# Side-chain swaps in a minibinder against a viral TUDOR domain protein

The target is a viral hypervirulence associated protein containing a TUDOR domain: MRLHKGDRVRWQNTHGLWIKGRVLERVPPGSDPNELAAPYLAAGTHRRNAPFGRSRGLGPRILVEVEGPGPRSLPVIVVRRVSSVSFG

The starting minibinder has 92 residues: MLEGMSPEELRAYKEMKRVGRLVRKAIRKYKKEGLSDEEIAQEIETPPIALSKYPVGILTQRVRLSDKFDFEIEVYWFRPGKVKVEIKFVER

A model of the two together, with the target as the first chain:
Amino acid sequence: MRLHKGDRVRWQNTHGLWIKGRVLERVPPGSDPNELAAPYLAAGTHRRNAPFGRSRGLGPRILVEVEGPGPRSLPVIVVRRVSSVSFG
Amino acid sequence: MLEGMSPEELRAYKEMKRVGRLVRKAIRKYKKEGLSDEEIAQEIETPPIALSKYPVGILTQRVRLSDKFDFEIEVYWFRPGKVKVEIKFVER
Repeated sequence: MRLHKGDRVRWQNTHGLWIKGRVLERVPPGSDPNELAAPYLAAGTHRRNAPFGRSRGLGPRILVEVEGPGPRSLPVIVVRRVSSVSFG
Repeated sequence: MLEGMSPEELRAYKEMKRVGRLVRKAIRKYKKEGLSDEEIAQEIETPPIALSKYPVGILTQRVRLSDKFDFEIEVYWFRPGKVKVEIKFVER
């Protein structure tokens, strides 16, 4: 599966709820997702719950923006493994 | 032993227990795969949920991830029986 910035993706969380988001960046194996997210956080357009894991041993990942809980809430950046999401 | 719970609260309690079992199973799986605590958190924590009205109640459970971190499972319940679940990555 090939994902690009702007693609809509979805996945099920641990308890079965579908979560939807939009790809912000690809995170190649060996890249630090915290560094890739930094420009969005510094720009004040997005927020993050906690620092992401820095492991380089995982397969390809993506940064995904998920709509915030309210209309004025900033979207939240999360990290997903490409293998864990679907187009949609 | 569950007497005194409304149907909505009982549903939330059962959901909290169910999610707890799934989180513990996921933790074991990801540790076996070699993920760090922060990487496991990325797989298990949920995005913030929208609460468009006041919940009737909240049930919580902590699940141990490691010496330094837990997951806090929060189940908000609403009438007439709707529940919402949030899983938070927290430092102990």

The site spans several target strands and loops. The binder's first helix and third strand meet the target's H15. Its second helix lies against the target's F52 to L58 loop and reaches R80 and R81, while the loop after that helix rests on the target's I19, V66, P69 and V76.

All structures and outcomes here come from computation, and none has been measured. Each mutant is built on the best design so far and compared with it. Swaps always refer to the binder.

## E38L+E43W+P48S

In helix 2, E38 grazes the target's P51, F52 and G53, and E43 forms salt bridges with its R80 and R81. Loop residue P48 packs against the target's P69 and V76. The mutant is a far poorer predicted binder, with no reliable pose. Losing both charge pairing and a rigid proline could explain that, though the swaps cannot be separated.

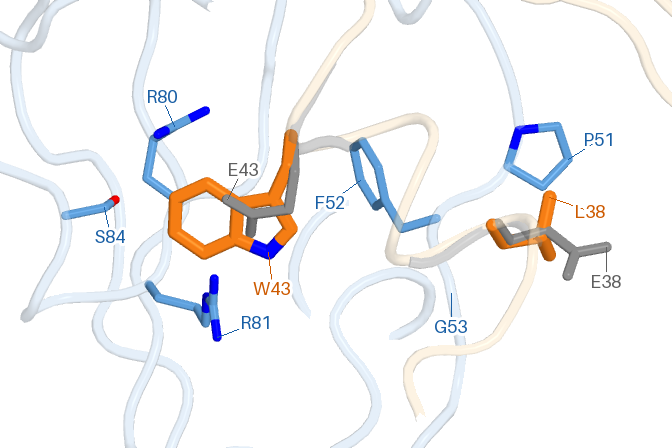
E43W and E38L laid onto the earlier pose near target P51 to G53, R80 and R81, with old side chains gray, new ones orange and target residues blue. Each close-up shows one of several predicted models, with close polar atoms joined by dashes; only those that persist from model to model count as bonds in the text.

## R18E+L35M+A50E

R18, in helix 1, hydrogen bonds to the backbone of the target's H15. Loop residues L35 and A50 rest on the target's L58 and P69, respectively. Together the swaps are expected to reduce affinity sharply, and no convincing complex emerges. Glutamate cannot donate arginine's hydrogen bond, which may be part of the trouble.

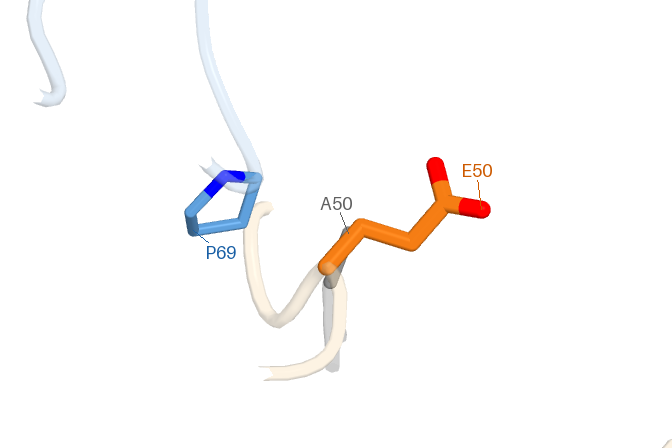
The A50E swap beside the target's P69.

## A50E

Here only the small alanine against the target's P69 changes. This is predicted to be harmful. E50 keeps that contact and hydrogen bonds to the target's S73, but the binder's E39 loses a bond to target S55. The contacts offer no clear cause, and the milder drop suggests the previous mutant's other swaps added damage.

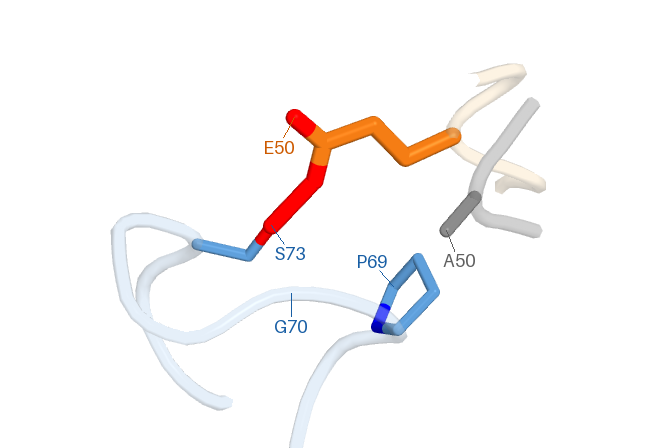
A50E near target P69, G70 and S73, with the old binder laid onto the new pose.

## E39R+E45D+P48N

E39, in helix 2, lies against the target's G53, S55 and L58 and hydrogen bonds to S55. In the following loop, E45 bonds to target N49, and P48 covers target P69 and V76. Expected affinity falls steeply, leaving no trustworthy pose. An arginine facing this arginine-rich surface is one suspect, and the missing proline is another.

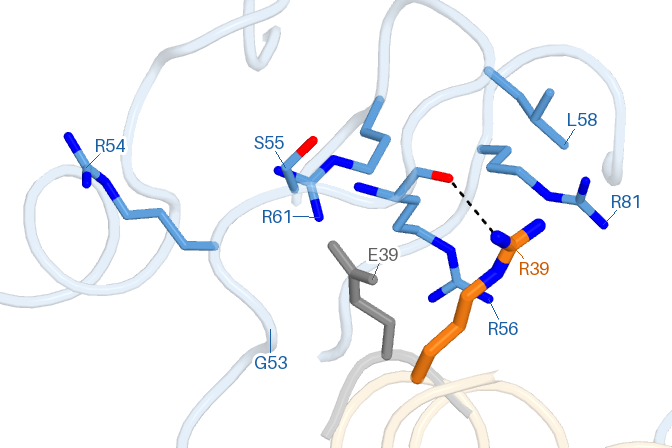
E39R near the target's G53 to R56, L58, R61 and R81.

## E38D+I44V+E45D

All three side chains get shorter. E38 brushes the target's P51 to G53, I44 in helix 2 brushes its T14, and E45 bonds to its N49. The result is a poorer predicted binder. D38 packs on target G53 and V44 still skims T14, but D45 has no steady partner, perhaps for lack of reach. The binder's T46 gains contact with target N13, while E39 leaves target L58.

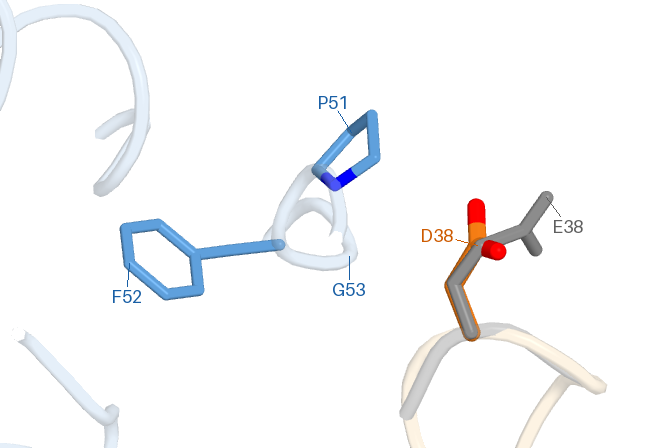
E38D beside the target's P51, F52 and G53.

## V85N

V85, on strand 3, packs against the target's H15. Asparagine here is predicted to be very harmful, and the binder finds no dependable pose. Valine suits both a strand and the face of a histidine ring, so a polar amide probably weakens the packing, the fold or both.

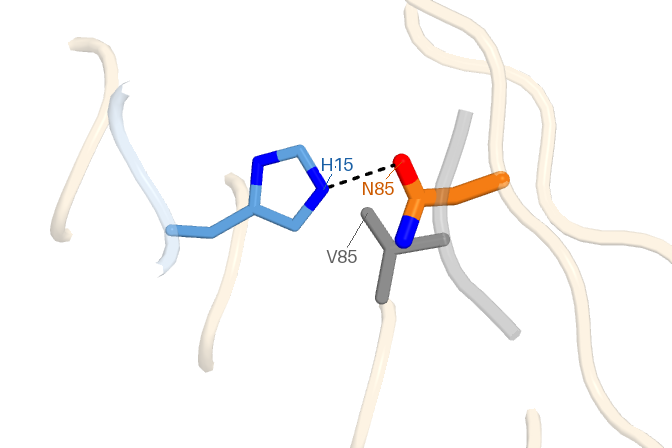
V85N next to the target's H15.

## V23I

V23, in helix 1, makes only glancing contact with the target's T14. Adding one carbon is expected to reduce affinity. I23 touches T14 just as lightly, so the contacts leave the drop unexplained.

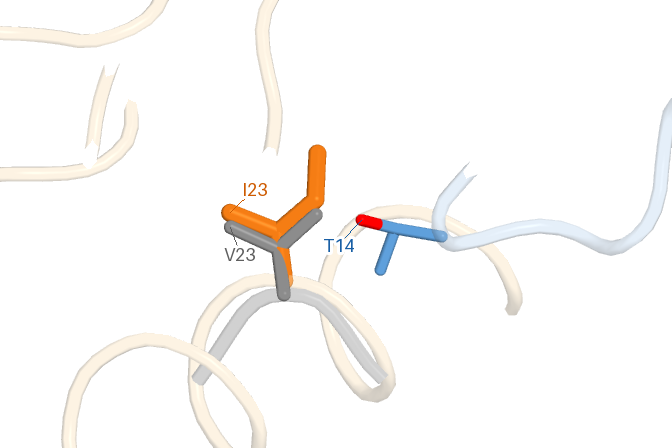
V23I next to the target's T14.

## L22R

L22, also in helix 1, lies against the target's H15. The arginine mutant is a much poorer predicted binder and has no credible pose. The histidine likely needs a nonpolar neighbor here, and a buried charge would be costly.

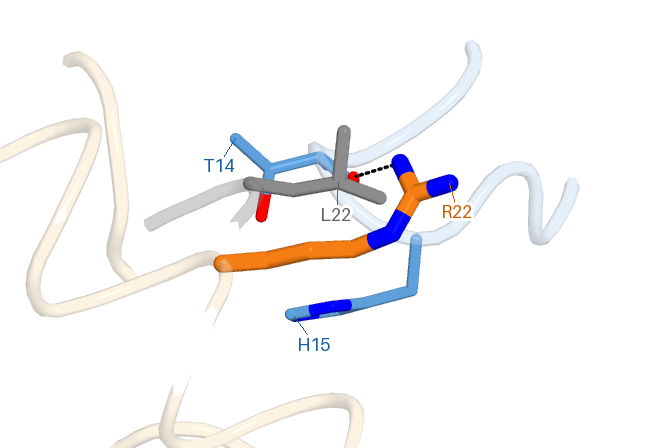
L22R near the target's T14 and H15.

## L22E+E39I+E43H

These swaps replace L22 on the target's H15, E39 on its S55 loop and E43 at its R80 and R81. The combination is predicted to be severely harmful, with no well-defined complex. Charging position 22 while removing two acids plausibly disturbs three patches at once.

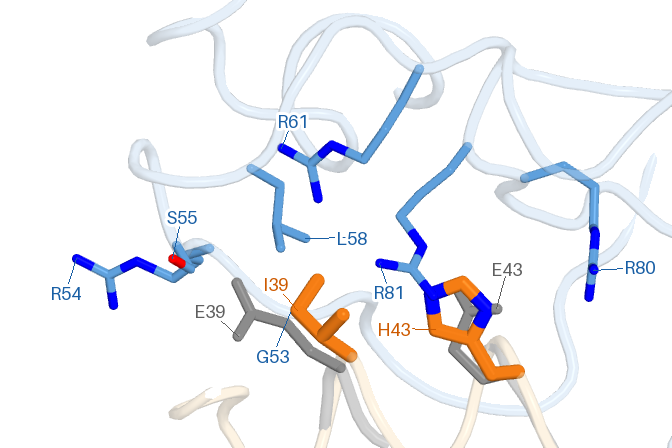
E39I and E43H laid onto the earlier pose near target G53 to S55, L58, R61, R80 and R81.

## E33K+A50D+F89V

E33, in helix 1, forms a salt bridge with the target's R81. The binder's A50 sits on target P69, and F89, on strand 3, just reaches the target's own A50. Expected affinity drops a long way, and the pose becomes uncertain. Turning attraction to R81 into repulsion is a likely contributor, though it is not tested alone.

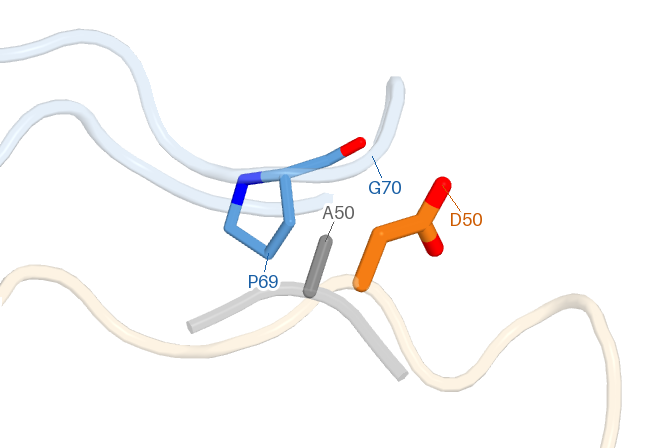
A50D beside the target's P69 and G70.

## E45M+A50D+F69Y

E45 hydrogen bonds to the target's N49, the binder's A50 contacts target P69, and F69, on strand 2, has no steady target contact. This mutant is a better predicted binder, and all three swaps carry forward.

M45 packs on the target's N49 and A50, D50 stays on P69, and Y69 remains uninvolved. The binder's E39 loses a bond to target S55. Methionine's long, flexible side chain may fit this loop better than a charged one, but no swap can be credited individually.

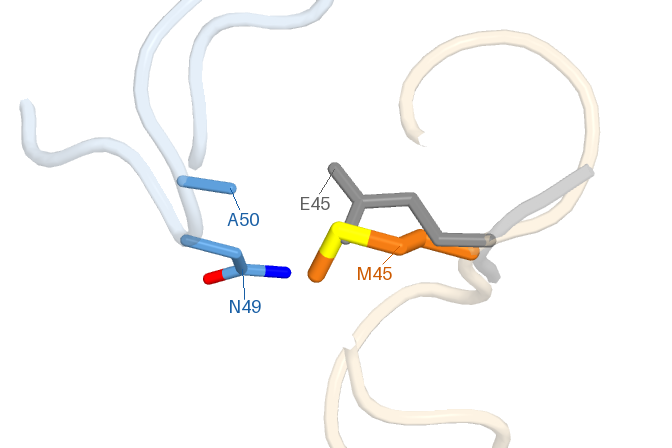
E45M beside the target's N49 and A50.

## E15K+E33Q+F89I

E15, in helix 1, skims the target's H15, E33 pairs with its R81, and F89 now packs on its A50. The swaps are expected to reduce affinity greatly, and no reliable pose remains. Both mutants that replace E33 also shrink F89, so either the salt bridge or the aromatic ring could be what matters.

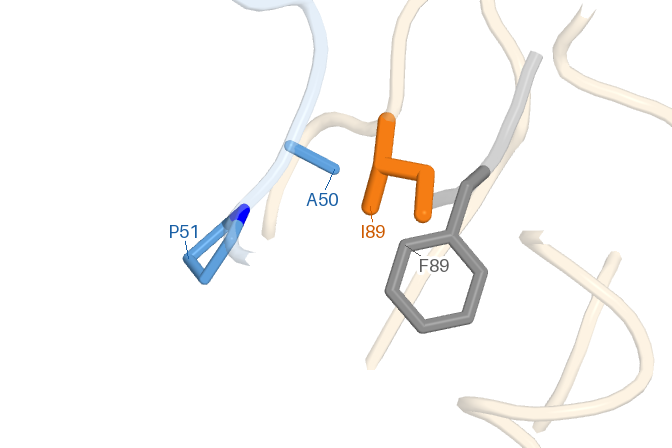
F89I near the target's A50 and P51.

## E43D

E43 bridges the target's R80 and R81, and aspartate keeps its charge on a side chain one carbon shorter. That small change is predicted to be very harmful. D43 pairs only with R80, and the binder's L35 loses target L58. Reach, especially to R81, seems to matter along with charge.

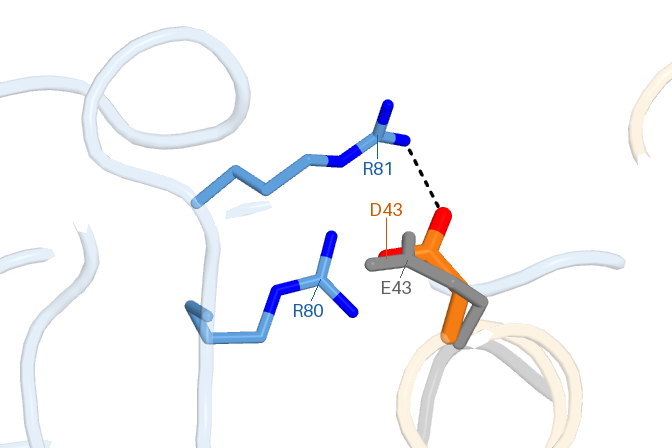
E43D facing the target's R80 and R81.

## E38K+I49V+D50T

E38 lightly touches the target's P51 to G53. In the loop, I49 grazes target P69 and D50 packs against it. The mutant is a far poorer predicted binder.

Yet K38 packs on P51 to G53, T50 adds a bond to the P69 backbone, V49 still grazes P69, and the binder's P48 gains target N49. These contacts do not explain the loss, but removing two acids and adding a lysine may be unfavorable near so many target arginines.

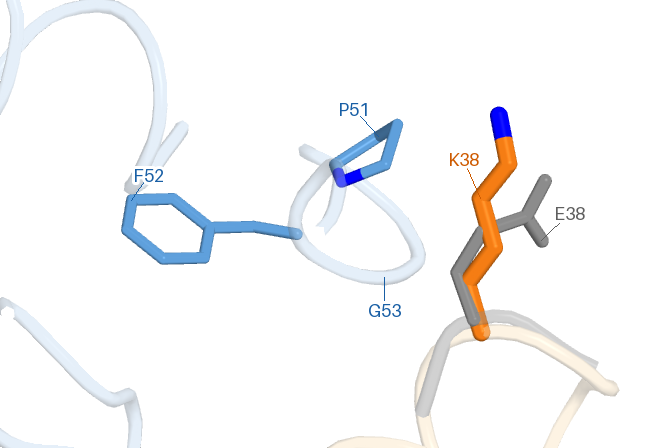
E38K beside the target's P51, F52 and G53.

## T46D

T46, in the loop after helix 2, sits at the fringe of the target's N13, H15 and N49. Aspartate is expected to enhance affinity greatly, and it joins the best design so far.

D46 hydrogen bonds to both N13 and H15, and the binder's I87 now packs on H15 too. A short carboxylate appears well placed to accept bonds from both side chains, possibly steadying the histidine among its nonpolar neighbors.

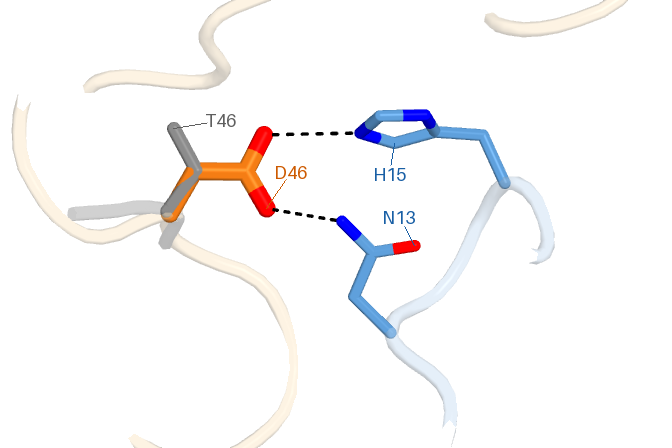
T46D beside the target's N13 and H15.

## Y30K+V56A+D70S

Y30, in helix 1, brushes the target's R81. V56 and D70, on strands 1 and 2, make no steady target contact. The set is predicted to be helpful and is kept.

K30 puts a like charge near R81, and A56 and S70 stay off the target, so the direct contacts do not explain the gain. The interface does shift. The binder's L35 gains target R81, Q42 bonds to the backbone of target P51, and E43 takes over Q42's backbone bond to target R80. Meanwhile R18 loses target H15 and E39 loses target L58.

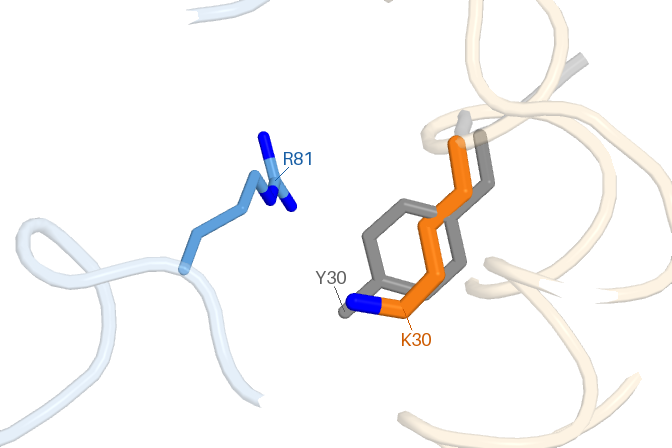
Y30K near the target's R81.

## E43R

E43 now has a backbone hydrogen bond to the target's R80 and a salt bridge with its R81. Reversing the charge gives a much poorer predicted binder with no convincing pose. Repulsion from the two arginines is the likely reason.

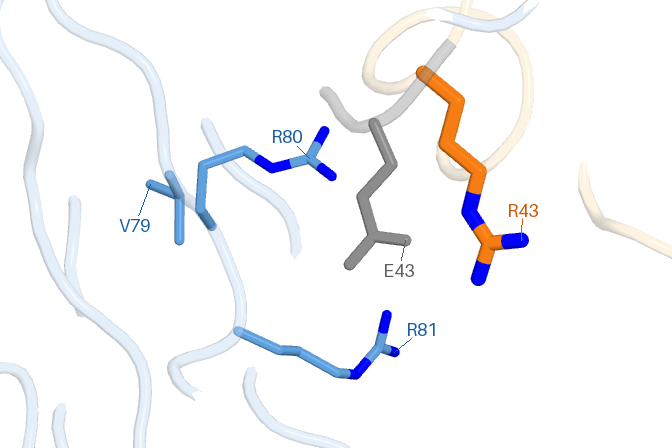
E43R near the target's V79, R80 and R81.

## I49W

Loop residue I49 only skims the target's P69. Tryptophan is expected to reduce affinity. W49 makes no more contact, and the binder's P48 loses its packing on P69, suggesting that the bulky ring disturbs the loop's fit.

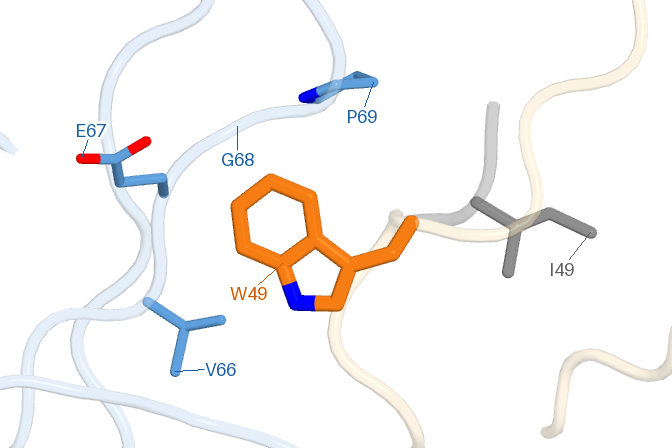
I49W near the target's V66, E67, G68 and P69.

## The resulting design

The best design overall carries Y30K+E45M+T46D+A50D+V56A+F69Y+D70S: MLEGMSPEELRAYKEMKRVGRLVRKAIRKKKKEGLSDEEIAQEIMDPPIDLSKYPAGILTQRVRLSDKYSFEIEVYWFRPGKVKVEIKFVER

It is a far better predicted binder than the start, with a confidently modelled interface.

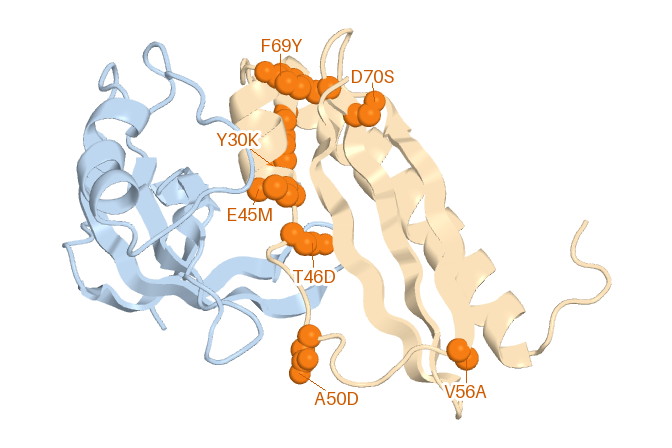
The final complex, with the target pale blue, the binder pale orange and side chains changed from the start as orange spheres.

## What this target wants

Around the target's H15, the predictions favor nonpolar packing from the binder's V19, L22, V85 and I87, plus an aspartate at 46 that bonds to target N13 and H15. Single swaps support L22, V85 and D46 directly.

At the target's arginines, they favor glutamates, above all E43, where both length and charge appear important. In the final model the binder's E33 also pairs with target R81 and E39 with target R61, although neither is tested alone. The binder's Q42 adds hydrogen bonds to the target backbone at A50, P51 and V79.

Nonpolar contacts complete the modelled interface: the binder's M45 and F89 on the target's N49 to P51 loop, P47 on target I19 and V66, and P48 on target P69 and V76.

The predictions disfavor arginine at binder position 22, asparagine at 85, a shortened or reversed charge at 43, extra bulk at 23 or 49, and glutamate in place of alanine at 50. Extra contacts alone do not guarantee a better predicted binder.